Biochemist: How does this 78-residue minibinder sit on its target, a clan AA aspartic protease from the TACK group?

Target: MPVRVKVFIESILSNKRINTLALLNTGFTSEELDVHIPKNLAEKLSLWPPPQNSILEIMDTVGGNILSYVVPRSIRLKVVEDDRESKTLICNAVITLHEEEVLLSDAVIEELEIEILSPKTGYWRFKGEDKIRRSHI

Starting design: QKDPHELVQELLQEAADKNTVDKAKALAFLKKLGGEIPVIEAMLKRAVERYKGSKKFKGFYESAAFLYEKIEEKIAAQ

The predicted pose of the binder on its target:
């Protein structure tokens, strides 16, 4: 079962903001603070069309080659829960046409201090807390 | 109608998938470029520099290089 959390994302370039769900699955193994942003959400953040400093990057995955537009250090991201929020990270926006969900890289998950307790049941928590939280639908 | 950034992404994605250059599609793309030329040129220049000599992504590199060369020719003719 994938783990989804509520996130707040703000573009550093435009100050436009969204609240959405992000997927914590480990298939996004980047060592960078990368956040995949679907094109339609990138448009809402004015990160599409990509700005001049954008980078075309290709990844060789088991499913084939995936081309992305990377806008370096272009968004602020935090996880938002009813009773608290995470710290805010400055992240790279990774924009593709193939994925429809917001994805957090492993580096983002680690830096936010999130522990995935059960991928099967969707349980997770903030590191060091006793409170167990559940994936959003 | 797809914007030029979507079109270049699709063109280069196909080149990466097939590991080949489709010059006819690249030339057709160049006809659709408008005010996005400087942004797309800058991204292509960086992609060419980043992937130069790549055996694994040769088709992607050659497509990006072909597009970059043709954009430079178009600018020089203006």
């Amino acid at each position: 079962m994938p783990v989804r959390v509520k996130v707040f994302i703000e573009s550093i370039l435009s100050n436009k903001r969204i609240n959405t769900l992000a997927l914590l699955n480990t298939g996004f193994t980047s060592e960078e603070l990368d956040v995949h942003i679907p094109k339609n959400l990138a448009e809402k953040l004015s990160l599409w069309p990509p700005p001049q400093n954008s980078i075309l990057e290709i990844m060789d995955t088991v499913g084939g080659n995936i081309l992305s537009y990377v806008v370096p250090r272009s968004i602020r991201l935090k996880v938002v829960e009813d009773d608290r929020e995470s710290k805010t990270l400055i992240c790279n926006a990774v924009i593709t046409l193939h994925e429809e969900e917001v994805l957090l890289s492993d580096a983002v998950i680690e830096e936010l201090e999130i522990e995935i307790l059960s991928p099967k049941t969707g349980y997770w928590r903030f590191k060091g807390e006793d409170k167990i939280r559940r994936s959003h639908i | 109608q797809k914007d030029p950034h979507e079109l270049v992404q699709e063109l280069l994605q196909e080149a990466a998938d097939k590991n080949t250059v489709d010059k006819a599609k690249a030339l057709a793309f160049l006809k659709k470029l408008g005010g996005e030329i400087p942004v797309i040129e800058a991204m292509l220049k960086r992609a060419v520099e980043r992937y130069k000599g790549s055996k694994k992504f040769k088709g992607f590199y050659e497509s990006a290089a072909f597009l970059y060369e043709k954009i430079e020719e178009k600018i020089a003719a203006q």

Structural biologist: All the structures and binding outcomes here are computed predictions, not measurements. The binder's helices 1 and 3, helped by helix 4, cover target strands carrying Leu56, Ile58, Leu67 and Tyr69, along with neighbouring loops.

Biochemist: What does Q9L do in helix 1?

Structural biologist: The mutant is predicted to bind more tightly and becomes the working design. Binder Gln9 hydrogen-bonds to the target's Leu67 backbone. Leucine gives that up, keeps touching target Leu67, Tyr69 and Leu97, and adds Ser68. This largely greasy patch probably prefers a nonpolar partner.

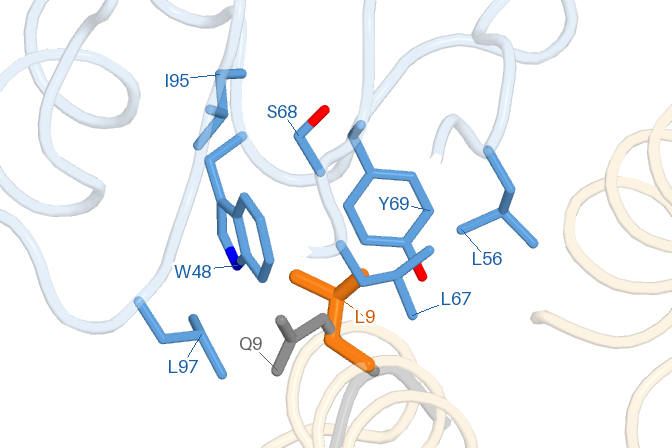
Q9L, with the old side chain gray, the new one orange, and target residues including Leu67, Tyr69 and Leu97 blue. These views use one predicted model apiece and draw its polar contacts as dashes; the discussion ignores those that don't recur across predictions.

Biochemist: And F57Y, in the loop before helix 4?

Structural biologist: Predicted binding is about the same, so phenylalanine stays. Both rings meet target Ile58 and Asn65. Tyrosine adds a hydrogen bond to target Asp60, which may merely replace bonds to water.

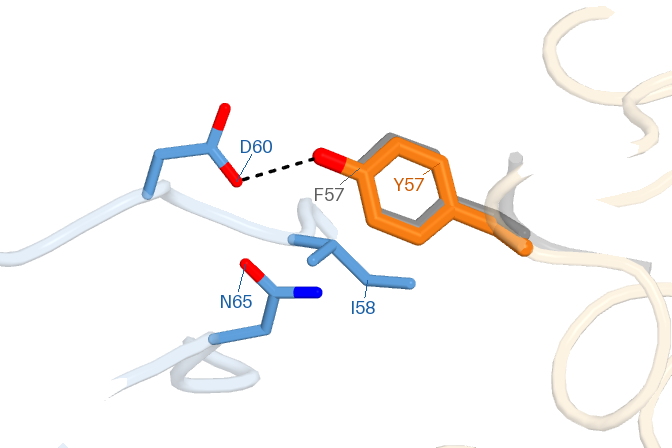
F57Y beside target Ile58, Asp60 and Asn65.

Biochemist: What about F60W, in helix 4?

Structural biologist: It is predicted to bind more weakly and is dropped. Either ring rests against target Ile58 and Leu67, but the bulkier tryptophan may shift the fit, as binder Arg50 loses its packing against target Glu57.

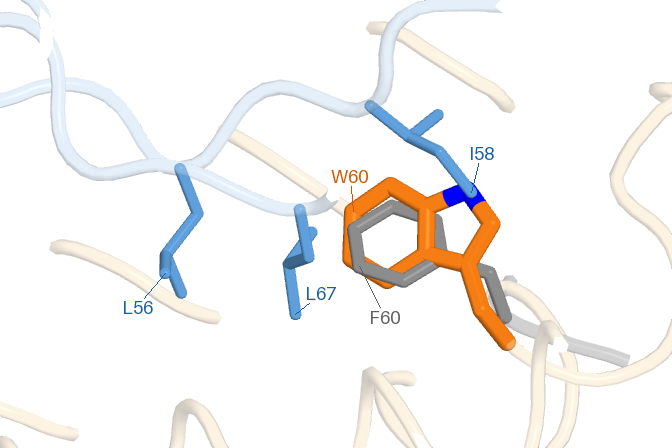
F60W with target Leu56, Ile58 and Leu67.

Biochemist: How does L9R+L12F fare?

Structural biologist: This mutant is predicted to bind far more weakly, so neither mutation is kept. Binder Arg9 loses leucine's contacts with target Ser68 and Tyr69, while binder Phe12 keeps target Leu67 and adds Leu56. A charge on the nonpolar patch is a plausible cause, though crowding by phenylalanine could contribute.

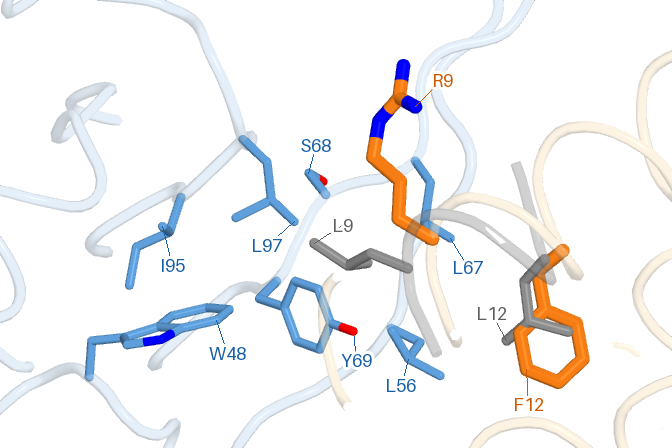
L9R+L12F near target Leu56, Leu67, Tyr69 and Leu97.

Biochemist: And H5I, early in helix 1?

Structural biologist: The prediction is that it binds more weakly, so histidine stays. Isoleucine still touches target Trp48, Pro49, Pro50 and Tyr69, but a backbone hydrogen bond with Tyr69 disappears, as do contacts elsewhere with target Gln52, Ser54 and Ser68. Histidine may seat the helix better.

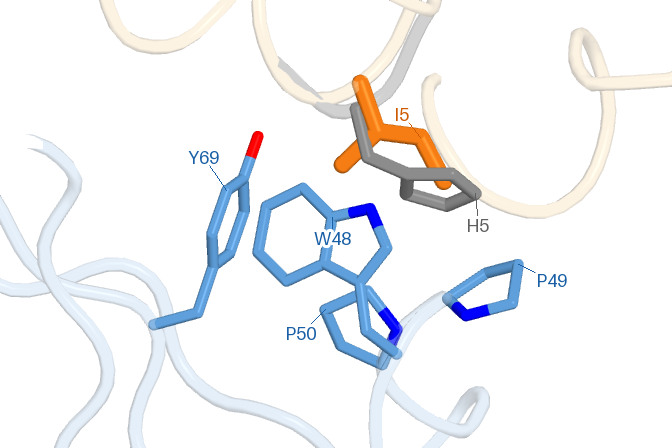
H5I among target Trp48, Pro49, Pro50 and Tyr69.

Biochemist: What happens with R50H, in helix 3?

Structural biologist: Modelled binding hardly moves, and the working design stands. Binder Arg50 forms a salt bridge with target Glu57, whereas histidine finds no lasting partner. That bridge seems dispensable.

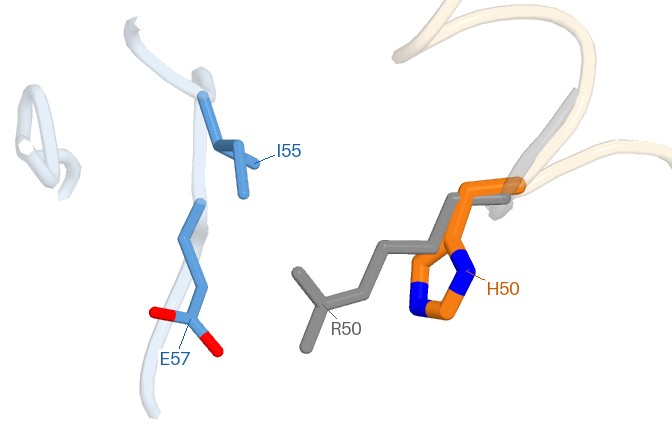
R50H near target Ile55 and Glu57.

Biochemist: And E10I, back in helix 1?

Structural biologist: It is predicted to bind about as tightly and is not adopted. Binder Glu10 only grazes target Leu97. Isoleucine settles against it, but this extra contact apparently adds little.

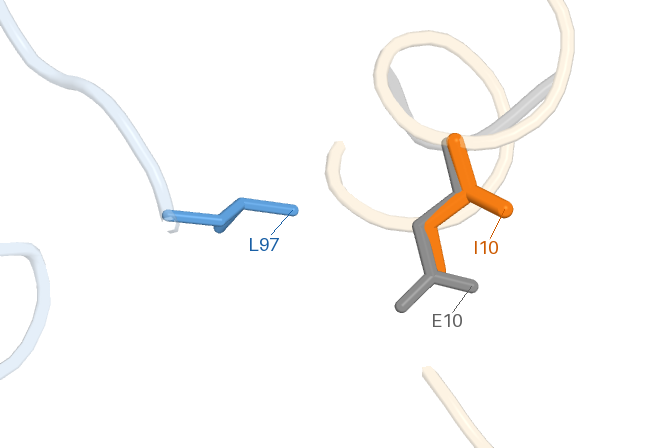
E10I beside target Leu97.

Biochemist: What does L9F+R50N give?

Structural biologist: There is no clear predicted change, so neither is kept. Binder Phe9 retains leucine's partners and adds target Thr96, while binder Asn50 loses the bridge to target Glu57. Position 9 seems to accept a larger nonpolar group, although opposing effects could cancel.

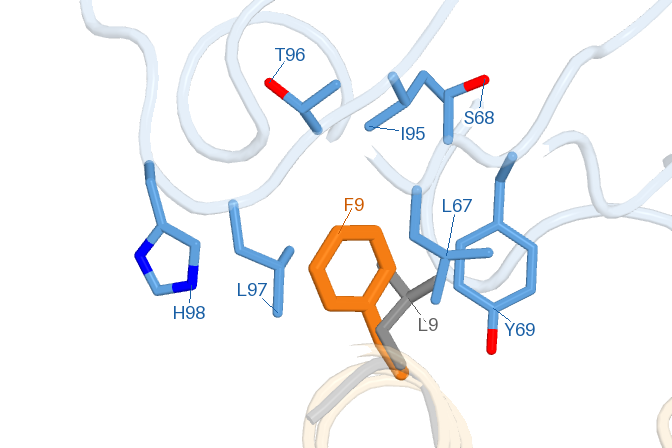
L9F with target Leu67, Tyr69, Thr96 and Leu97.

Biochemist: How about R46L, in helix 3?

Structural biologist: Expected binding is similar, and arginine remains. Binder Arg46 hydrogen-bonds to the backbone of target Gln52 and Ser54 and leans on Asn53. Leucine holds none of these contacts, suggesting that their net contribution is small.

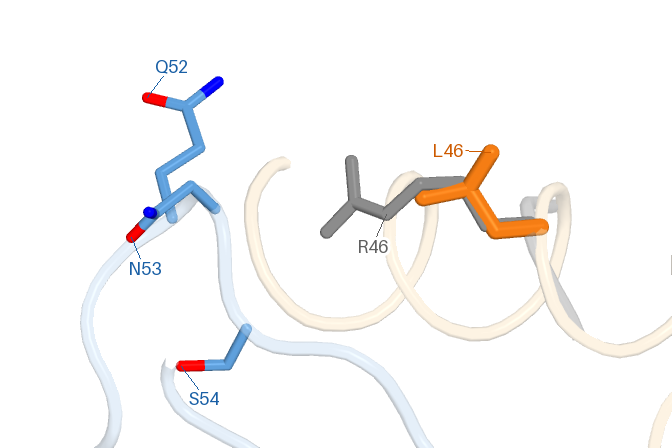
R46L near target Gln52, Asn53 and Ser54.

Biochemist: And D3E+F60K?

Structural biologist: The pair is predicted to bind far more weakly and is discarded. In the binder's opening loop, Glu3 preserves aspartate's hydrogen bond and packing with target Trp48. Binder Lys60 still reaches target Ile58 and Leu67, but puts a charge where a ring covered nonpolar side chains. That is the likelier cause, though neither mutation appears alone.

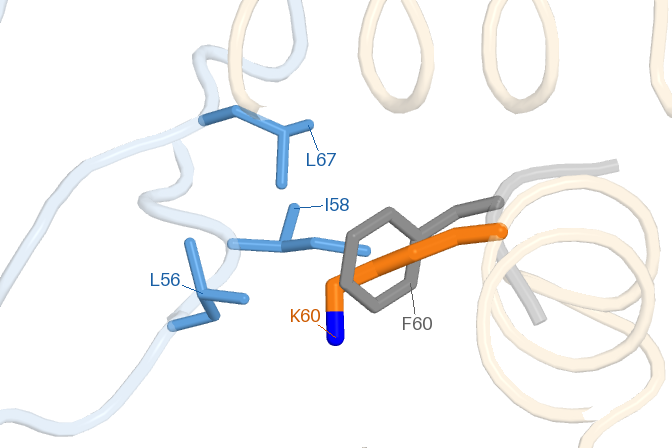
F60K with target Leu56, Ile58 and Leu67.

Biochemist: What comes of A16I, in helix 1?

Structural biologist: This mutant is predicted to bind far more tightly, so A16I joins Q9L in the working design. Binder Ala16 scarcely reaches target Ile58 and Asn65, whereas isoleucine presses against Ile58 and Leu67. It probably fills a gap over the nonpolar patch that binder Phe60 also covers.

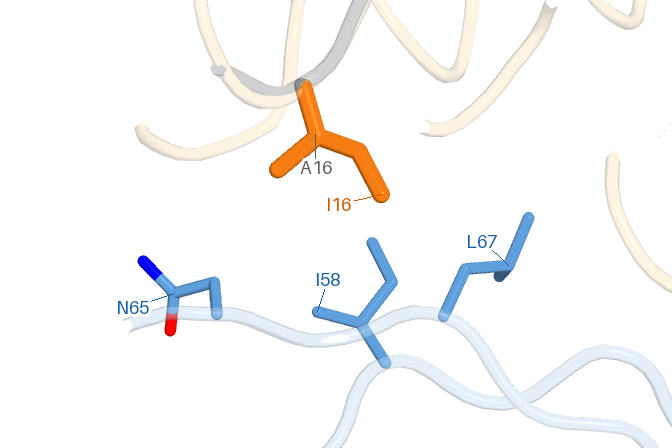
A16I beside target Ile58, Asn65 and Leu67.

Biochemist: And V8L+M43I, in helices 1 and 3?

Structural biologist: With both, the design is predicted to bind more tightly, and both carry forward. Binder Leu8, like valine, only skims the target, and binder Ile43 keeps methionine's partners, target Ser54, Leu56 and Tyr69. Elsewhere, binder Ala42 now meets target Gln52, and binder His5 trades its backbone hydrogen bond with target Tyr69 for a side-chain one. The contacts don't clearly explain the gain, and neither mutation can be credited alone.

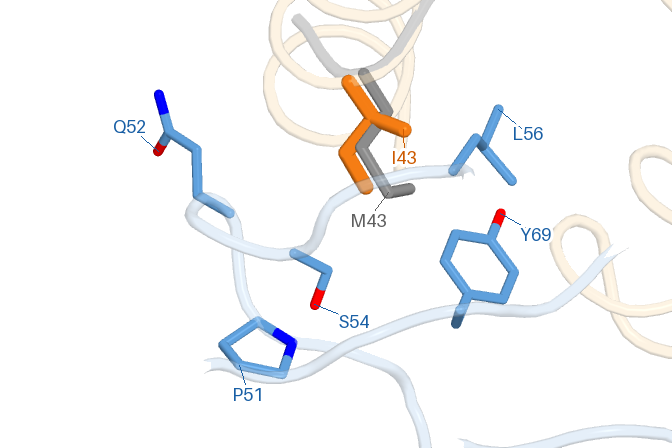
M43I with target Ser54, Leu56 and Tyr69.

Biochemist: What does I43Y do from there?

Structural biologist: Computed binding stays about level, so isoleucine remains. Tyrosine keeps the same partners, adds target Gln52 and hydrogen-bonds to the target's Pro50 backbone. There seems to be room for a ring, but no clear reward.

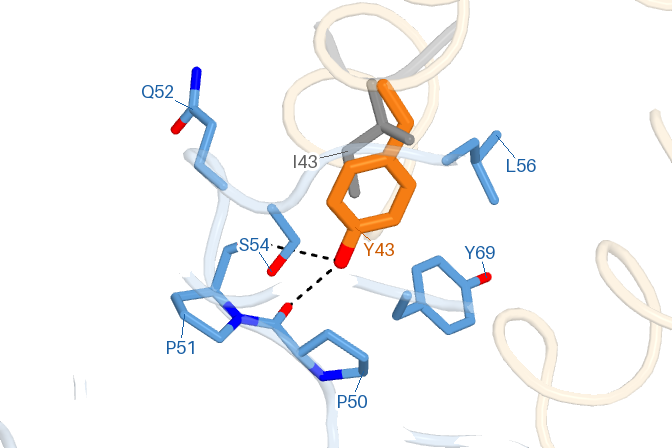
I43Y near target Pro50, Gln52, Leu56 and Tyr69.

Biochemist: And E6G, in helix 1?

Structural biologist: The prediction is essentially unchanged, and glutamate stays. Glycine gives up binder Glu6's salt bridge with target Lys39 and most of its contact with Leu97. Neighbours may compensate, as binder Asp3 pairs with target Lys39 and binder Glu10 meets target Leu97.

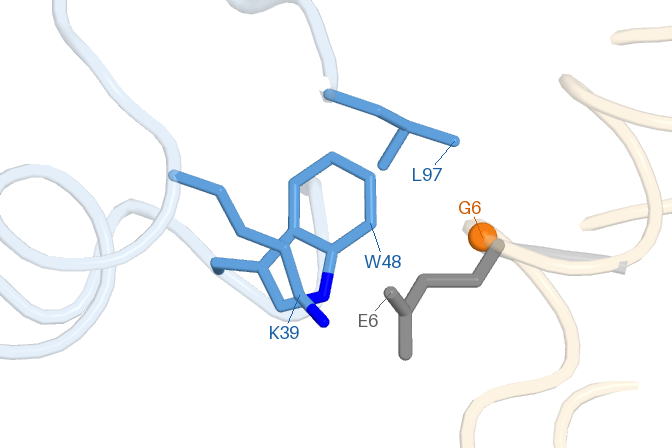
E6G near target Lys39, Trp48 and Leu97.

Biochemist: How does I16V compare?

Structural biologist: It is expected to bind about equally, so the working design keeps isoleucine. Valine loses target Leu67 but holds Ile58, which suggests that a smaller branched side chain suffices.

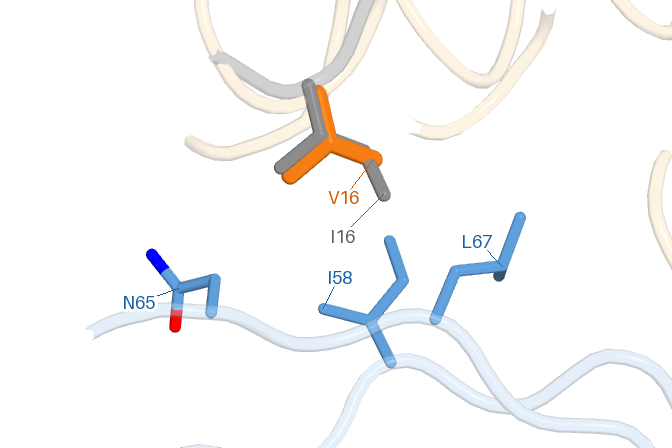
I16V beside target Ile58, Asn65 and Leu67.

Biochemist: And L12G+I16V?

Structural biologist: Predicted binding again holds steady, and neither is adopted. Binder Gly12 nearly loses leucine's contact with target Leu67, while binder Val16 touches target Ile58 and Asn65 instead of Ile58 and Leu67. New packing elsewhere, including binder Leu8 against target Leu56, may offset the losses.

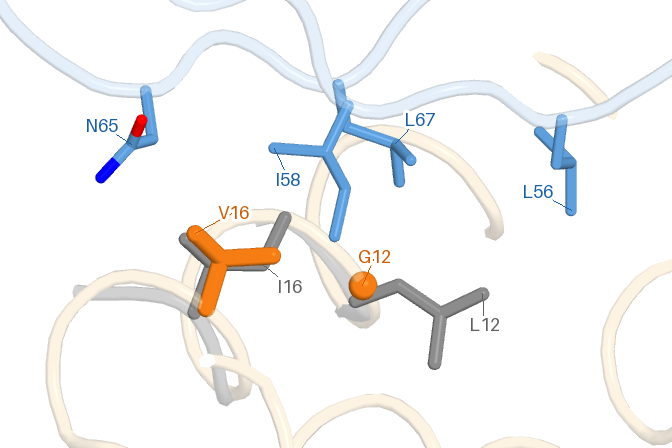
L12G+I16V with target Leu56, Ile58, Asn65 and Leu67.

Biochemist: Which design ranks best overall?

Structural biologist: V8L+Q9L+A16I+M43I, which is predicted to bind far more tightly than the start and has a confidently modelled interface.

Its sequence: QKDPHELLLELLQEAIDKNTVDKAKALAFLKKLGGEIPVIEAILKRAVERYKGSKKFKGFYESAAFLYEKIEEKIAAQ

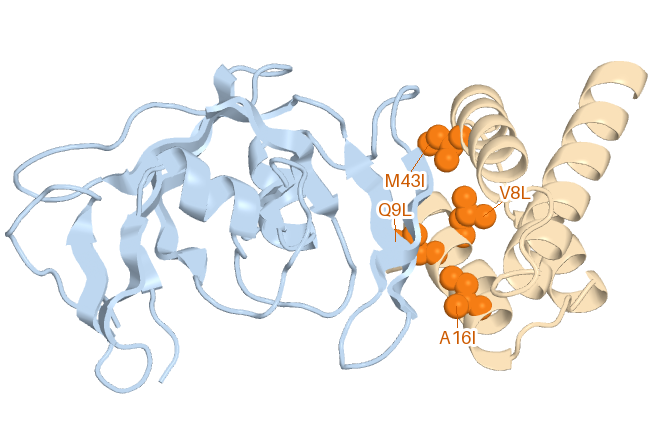
The final complex, with the target pale blue, the binder pale orange and the side chains of V8L+Q9L+A16I+M43I as orange spheres.

Biochemist: So what does this target want from a binder?

Structural biologist: The predictions favor nonpolar cover for its strands. Over target Ile58 and Leu67, that means isoleucine or valine at binder position 16 and phenylalanine at 60. Against target Leu67, Tyr69 and Leu97, it means leucine, or perhaps phenylalanine, at binder position 9. They also favor binder His5 beside target Trp48 and Tyr69, and binder Leu8 paired with isoleucine or tyrosine at 43.

Adding or removing individual polar contacts at binder positions 6, 46, 50 and 57 makes little predicted difference. The predictions argue against isoleucine at 5, tryptophan at 60 and, judging from double mutants only, a positive charge at 9 or 60.